# Nanobody design review: addiction module toxin RelE

The target is addiction module toxin RelE from unclassified Nitrosopumilales, possibly a single domain of it.

Target sequence: MRIPVNGTPEFAELYQSLSKNDKLYKELDALLEALAENPQLGDLISFEKIPRSLEKKYPDLDNLLRAEVNRNWRLLYTLVGWPENKTVYVLMAMPHKEYDQLFGY

Starting nanobody, numbered sequentially rather than by an antibody scheme: EVQLVESGGGLVQAGESLRLSCAASGSDDDFQYQGWYRQPPGKQREGVAAILGAGIKSYAESVKGRFAISKANAKNTVYLQMNSLRPEDTAVYYCKVKDDLGDYWGQGTQVTVSS

Structure prediction before any mutation:
Amino acid sequence: MRIPVNGTPEFAELYQSLSKNDKLYKELDALLEALAENPQLGDLISFEKIPRSLEKKYPDLDNLLRAEVNRNWRLLYTLVGWPENKTVYVLMAMPHKEYDQLFGY
Amino acid sequence: EVQLVESGGGLVQAGESLRLSCAASGSDDDFQYQGWYRQPPGKQREGVAAILGAGIKSYAESVKGRFAISKANAKNTVYLQMNSLRPEDTAVYYCKVKDDLGDYWGQGTQVTVSS
Repeated sequence: MRIPVNGTPEFAELYQSLSKNDKLYKELDALLEALAENPQLGDLISFEKIPRSLEKKYPDLDNLLRAEVNRNWRLLYTLVGWPENKTVYVLMAMPHKEYDQLFGY
Repeated sequence: EVQLVESGGGLVQAGESLRLSCAASGSDDDFQYQGWYRQPPGKQREGVAAILGAGIKSYAESVKGRFAISKANAKNTVYLQMNSLRPEDTAVYYCKVKDDLGDYWGQGTQVTVSS
């Protein structure tokens, strides 16, 4: 059963900025298809590790997951609509260096 | 060259619904982006709703849960169903599509929501 995958406007801007021929576009596309088939394939980020900047930006977050797009890029998403109308909601994707800075590594 | 034909705008009362459509001609079905932006009076143009590659849908927070974007079976027409309209939804709505050759914009359609 496929789960709907939606994105924030910020994610939409990134996605449309890429050429369909870019390796990153193809890798994002493949990950999004995989998430539609298996929404829980990412790693759950424990609630206490969620940066305050994300909590301020998305105050209704009750879960946060991370998936690797490739070696250099990370995708953050949340699962919404539980239990009856589950949706994968992609918040953002970024280079791993920006991810590390966001999480304080 | 891609040509866009928009329809469905108008004047409605708050709480009512409208359905916008955007038909693209002169292109393949291979768009990276199909959706709408809007420009409220005196404000910058802002994204409203879109269908991206892989069928991903995006919505501005202000319309999430009220607006729904969909594609027709013919693949070259997208619809924006706008429910529970509010005066702040008043704007010129522009269809946008994007392929590898560039961005294409519709002429704009006025949506006015009176209180």

All structures and binding effects here are computed predictions, not measurements.

## 1. Q to E at position 32

The binder's Q32, in CDR1, hydrogen-bonds to the backbone of target L18 and rests against K20. On a quick pass, changing it to E is predicted to hurt binding. No reliable docked arrangement emerges. Glutamate probably suits this site poorly because it brings a negative charge near the target's backbone oxygens.

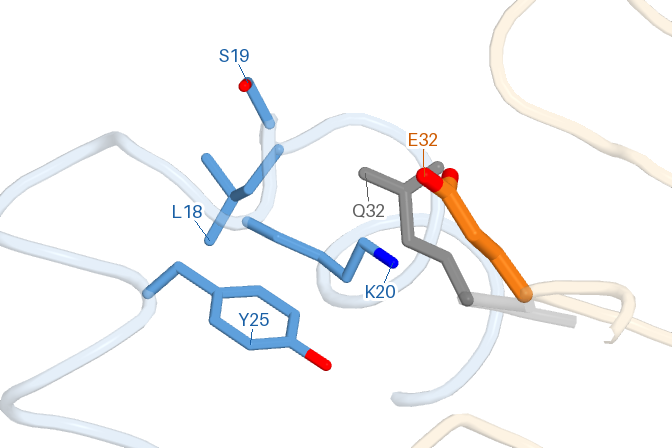
Q to E at position 32 beside target L18, S19, K20 and Y25, with the old side chain gray, the new one orange and target residues blue. Only one of the repeated predictions is pictured each time, with dashes for its possible hydrogen bonds; the text follows the consensus of the predictions, so the two can differ.

## 2. I to V at position 56

The binder's I56, in CDR2, lies against target V5, N6 and L32. With V here, the mutant is a predicted improvement on the template, the best design so far, and replaces it.

Valine keeps those contacts, while binder Q32 gains packing with target Y25, binder L52 with F11, and binder A54 with L32. The shorter side chain may let the loop settle closer.

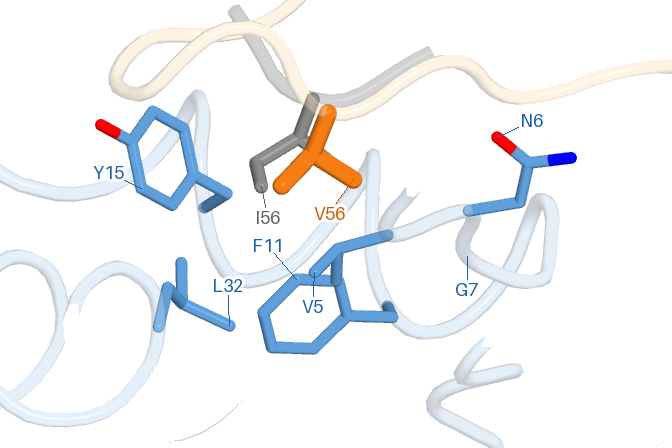
I to V at position 56, with target V5, N6, G7, F11, Y15 and L32.

## 3. Q to H at position 32

The template's Q32 bonds to the backbone of target L18 and sits against K20 and Y25. Changing it to H weakens predicted binding, so Q stays.

Histidine keeps these contacts. Binder A54 gains a backbone hydrogen bond to target D29, while binder D100 loses contact with target S19. A rigid ring may fit less comfortably than a flexible chain.

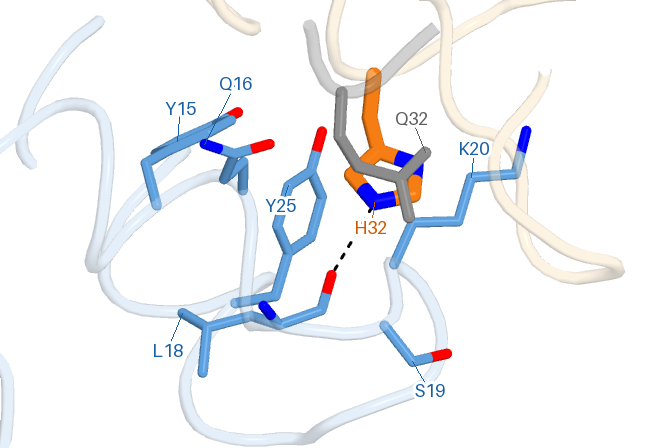
Q to H at position 32, with target Y15, Q16, L18, S19, K20 and Y25.

## 4. G to S at position 55

The binder's G55, in CDR2, only grazes target V5. The S mutant is predicted to be a better binder and becomes the template.

Serine merely brushes target R2 and V5. Binder G53 loses its backbone hydrogen bond to target Y15, and binder A54 leaves L32. These contacts do not explain the gain, though replacing glycine may steady the loop.

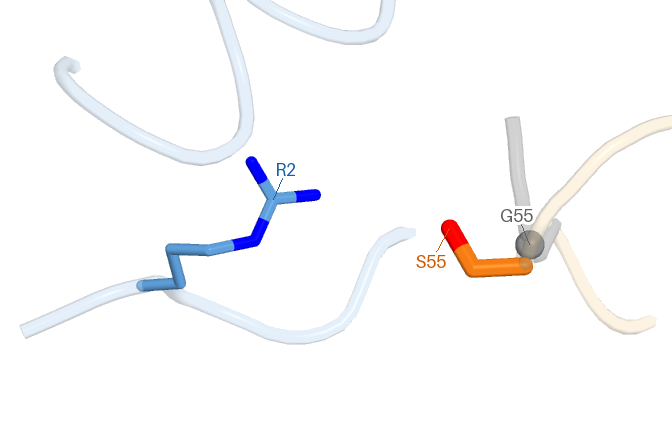
G to S at position 55, with target R2.

## 5. K to L at position 57

The binder's K57, in CDR2, pairs backbone to backbone with target V5 and G7. Checked computationally, L looks like a large downgrade and is dropped.

The backbone bonds survive, but the binder shifts on the target and its D100 loses contact with target S19. The cost may come from that repositioning rather than from a local bond.

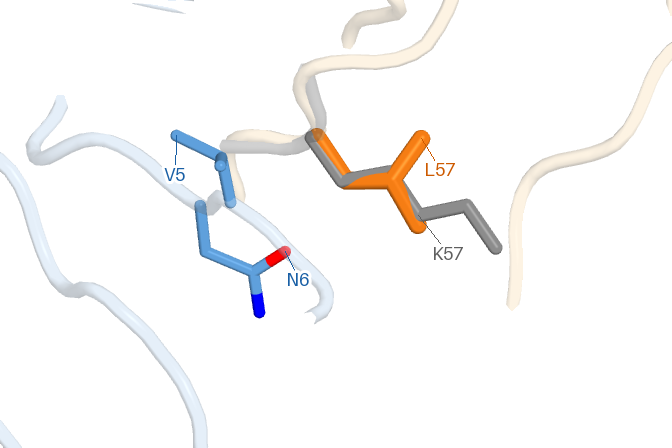
K to L at position 57, with target V5 and N6.

## 6. Q to H at position 32 and A to K at position 54

The template's Q32 hydrogen-bonds to target K20 and the L18 backbone, and packs against K20 and Y25. Its A54, in CDR2, has no lasting target contact. A quick pass predicts that the pair of changes hurts binding, and neither is kept.

H32 retains the packing and the L18 bond but loses the bond to K20, while K54 just reaches target E33. This mutant alone cannot apportion the loss.

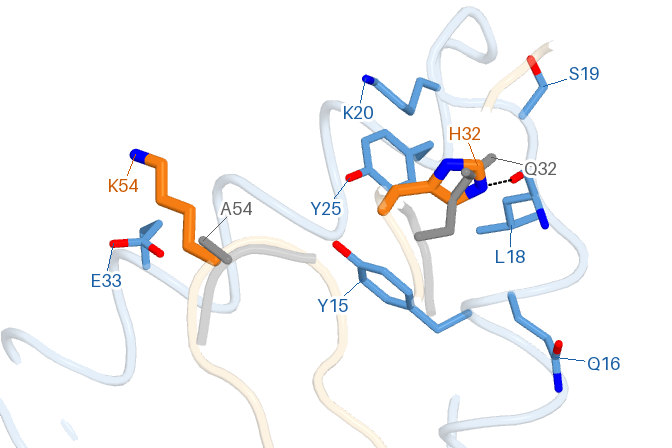
Q to H at position 32 and A to K at position 54, with target Y15, Q16, L18, S19, K20, Y25 and E33.

## 7. A to K at position 54

Here binder A54, which holds no steady contact, changes to K on its own. The prediction is essentially no change from the template, which stands. Lysine finds no lasting partner either, so the position appears tolerant.

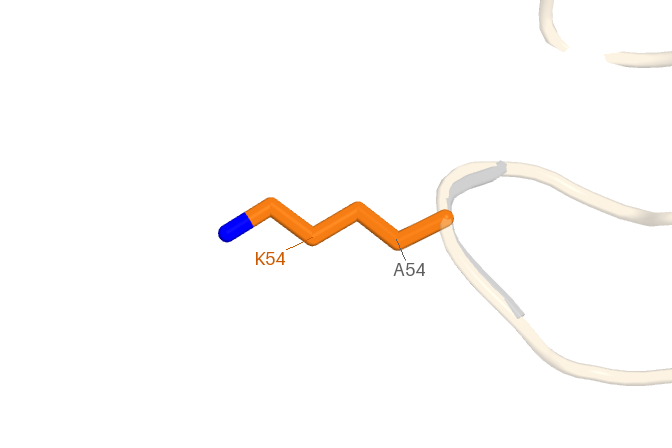
A to K at position 54, with no target residue near enough to draw.

## 8. Q to H at position 32

Binder Q32, touching target L18, K20 and Y25, changes to H alone, now with S55 present. This weakens predicted binding, and Q stays.

Histidine again lacks the hydrogen bond to K20. Together with mutant 7, this points to histidine as the liability in mutant 6.

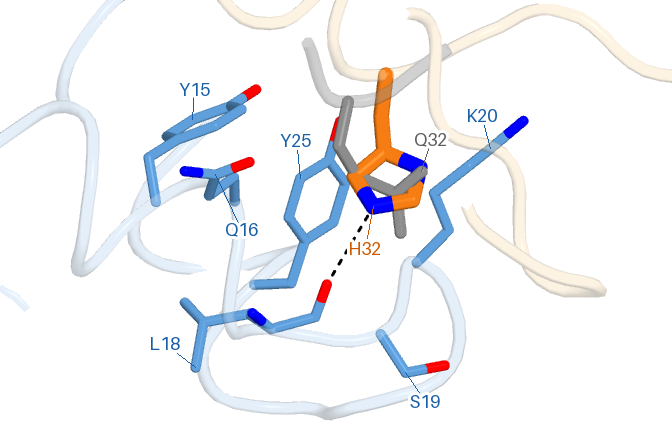
Q to H at position 32, with target Y15, Q16, L18, S19, K20 and Y25.

## 9. G to V at position 53

The binder's G53, in CDR2, lightly touches target Y15 and Y25. The V mutant is predicted to be a far worse binder and is set aside.

It yields no dependable placement on the target. A branched side chain may crowd the tyrosines, or the loop may need a backbone shape that glycine adopts more easily.

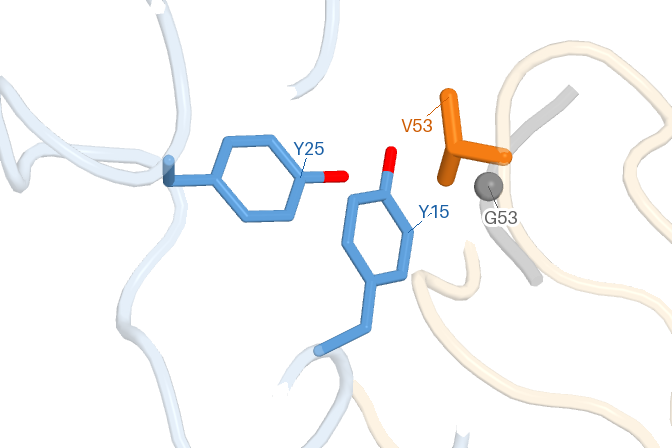
G to V at position 53, with target Y15 and Y25.

## 10. L to Q at position 52

The binder's L52, in CDR2, nestles against F11, A12 and Y15 on a target helix. In the model, Q looks like a large downgrade, so L remains.

The complex has no convincing arrangement. The likely cause is a polar amide on a hydrophobic patch, where it would shed water without good replacement partners.

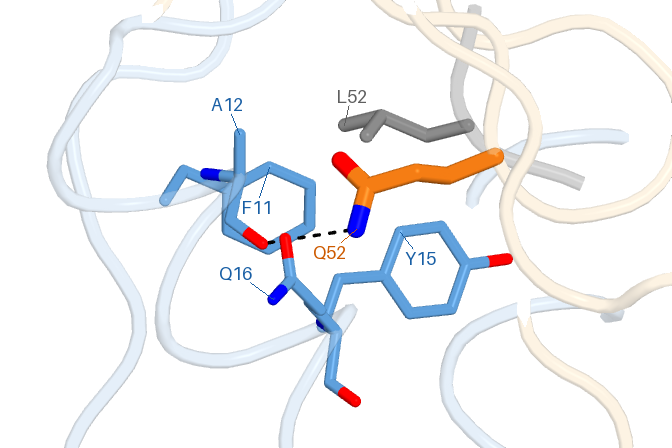
L to Q at position 52, with target F11, A12, Y15 and Q16.

## 11. A to K at position 54 and S to V at position 58

Binder A54 has no stable contact, while S58, also in CDR2, hydrogen-bonds to the backbone of target G7 and T8. On a quick pass, the two changes are predicted to help binding, and both enter the template.

V58 trades those bonds for packing against target G7, P9 and A12. K54 skims target E33, and binder Q32 gains contact with target Y15. Because K54 alone is neutral in mutant 7, valine probably supplies the gain by covering a nonpolar surface, though it is never tested alone.

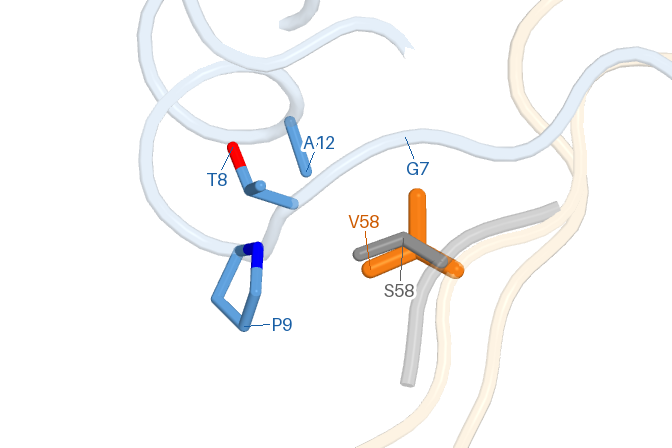
S to V at position 58, with target G7, T8, P9 and A12.

## 12. K to I at position 98

The binder's K98, in CDR3, leans on target Q16. With I here, the mutant is a predicted regression from the template and is not kept.

Isoleucine still touches Q16. Binder K54 gains a salt bridge to target D29 and binder S55 a hydrogen bond to E33, but binder Q32 loses target Y15. Lysine's flexible, charged chain may suit polar Q16 better, although the contacts leave the cause unclear.

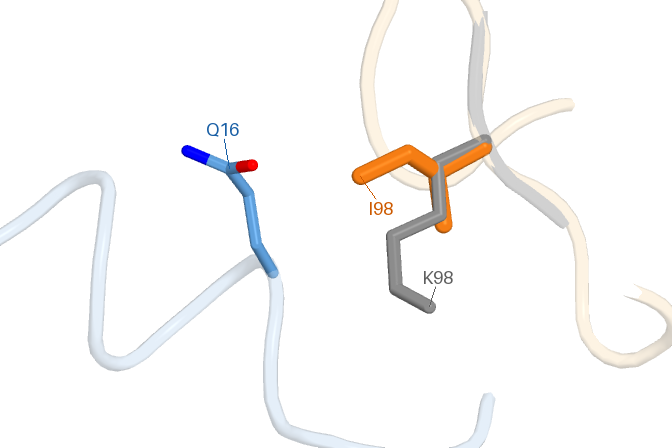
K to I at position 98, with target Q16.

## 13. K to L at position 57

Binder K57, still backbone-paired with target V5 and G7, changes to L with K54 and V58 now present. This has little effect on predicted binding, and the template keeps K.

Leucine retains the bond to G7 but not to V5. The contrast with mutant 5 suggests that context matters, perhaps because neighboring V58 now helps hold the binder in place.

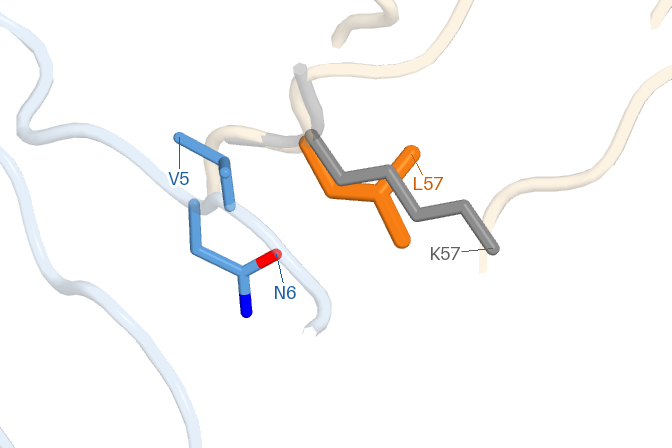
K to L at position 57, with target V5 and N6.

## 14. D to T at position 29 and Q to H at position 32

The binder's D29, in CDR1, makes no lasting contact. Its Q32 packs against target Y15, K20 and Y25 and bonds to the L18 backbone. The double mutant is predicted to be a worse binder, and both changes are dropped.

T29 also has no steady partner, and H32 loses Y15. Histidine is the likelier cause given its earlier results, but T29 is not tested separately.

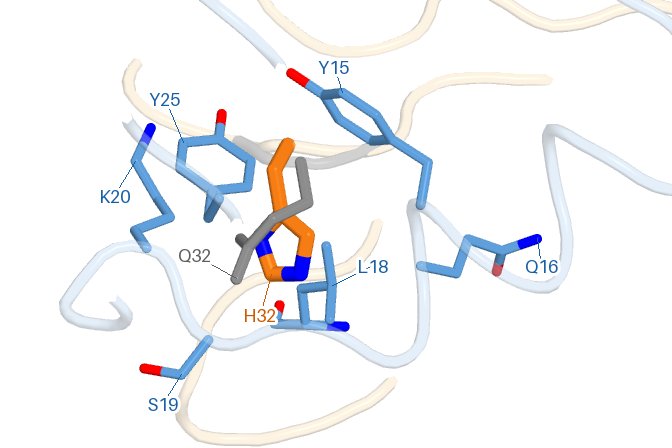
Q to H at position 32, with target Y15, Q16, L18, S19, K20 and Y25.

## 15. Q to M at position 32

Binder Q32 has the same contacts with target Y15, L18, K20 and Y25. Checked computationally, M looks like a wash, so Q stays.

Methionine gives up Y15 and the hydrogen bond, and packs against target L18, S19, K20 and Y25. Binder D100 gains a hydrogen bond to target N21, while binder D30 loses packing with K20. The L18 bond thus seems replaceable by packing from a flexible, uncharged chain.

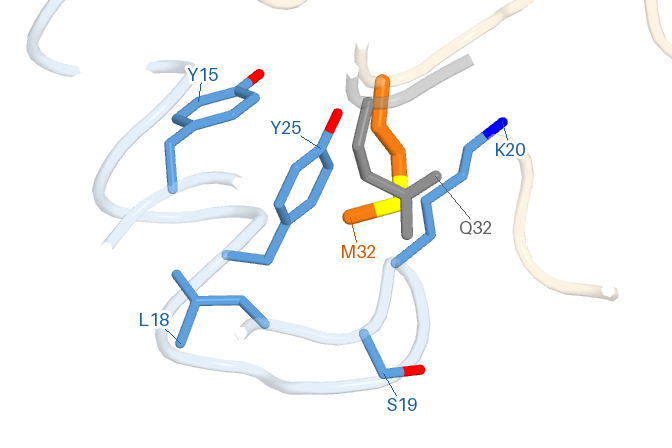
Q to M at position 32, with target Y15, L18, S19, K20 and Y25.

## 16. F to L at position 31

The binder's F31, in CDR1, has no persistent target contact. A quick pass predicts that L is binding-neutral, and the template is unchanged. Leucine does not engage the target either, and binder Q32 loses target Y15 at no evident cost.

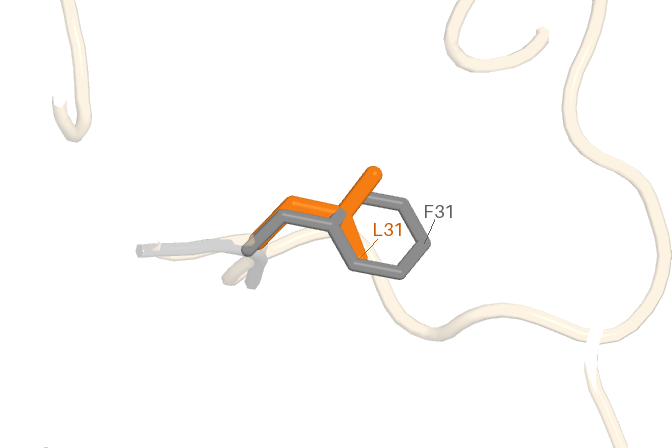
F to L at position 31, with no target residue near enough to draw.

## The final design

The best design is mutant 11, which carries A to K at position 54, G to S at position 55, I to V at position 56 and S to V at position 58. It is predicted to bind far better than the start, with a confidently modelled interface.

Final sequence: EVQLVESGGGLVQAGESLRLSCAASGSDDDFQYQGWYRQPPGKQREGVAAILGKSVKVYAESVKGRFAISKANAKNTVYLQMNSLRPEDTAVYYCKVKDDLGDYWGQGTQVTVSS

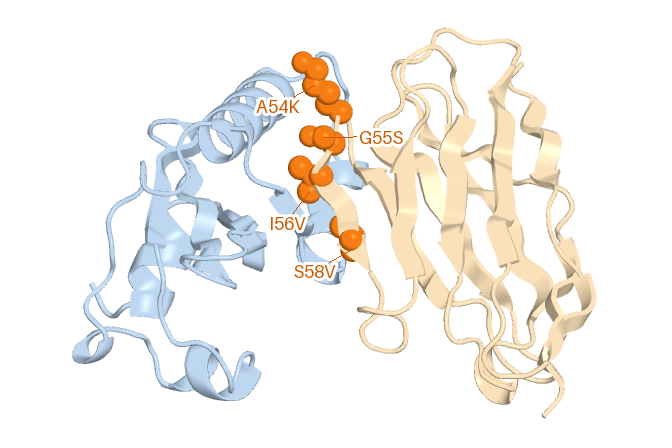
The final complex, with the target pale blue, the binder pale orange and side chains that differ from the start as orange spheres.

## What this target wants

The predictions favor a compact, largely nonpolar CDR2 face: L52 against target F11, A12 and Y15, V56 against V5, N6 and L32, and V58 against G7, P9 and A12. Between the valines, the binder's K57 pairs with target V5 and G7 through its backbone, and lysine is the safer side chain there. Glycine is favored at binder position 53 and serine at 55, while 54 accepts alanine or lysine.

In CDR1, the predictions favor a flexible, uncharged Q or M at position 32, facing target L18, K20 and Y25. Binder Y33, K96 and K98 meet target Q16, binder D30 and D100 engage the loop around K20, and framework K64 bonds to target Y89. Of these supporting positions, only 98 is varied, and lysine is preferred.

The predictions argue most strongly against a polar glutamine at binder position 52 and a branched valine at 53, and also against glutamate or histidine at 32 and isoleucine at 98.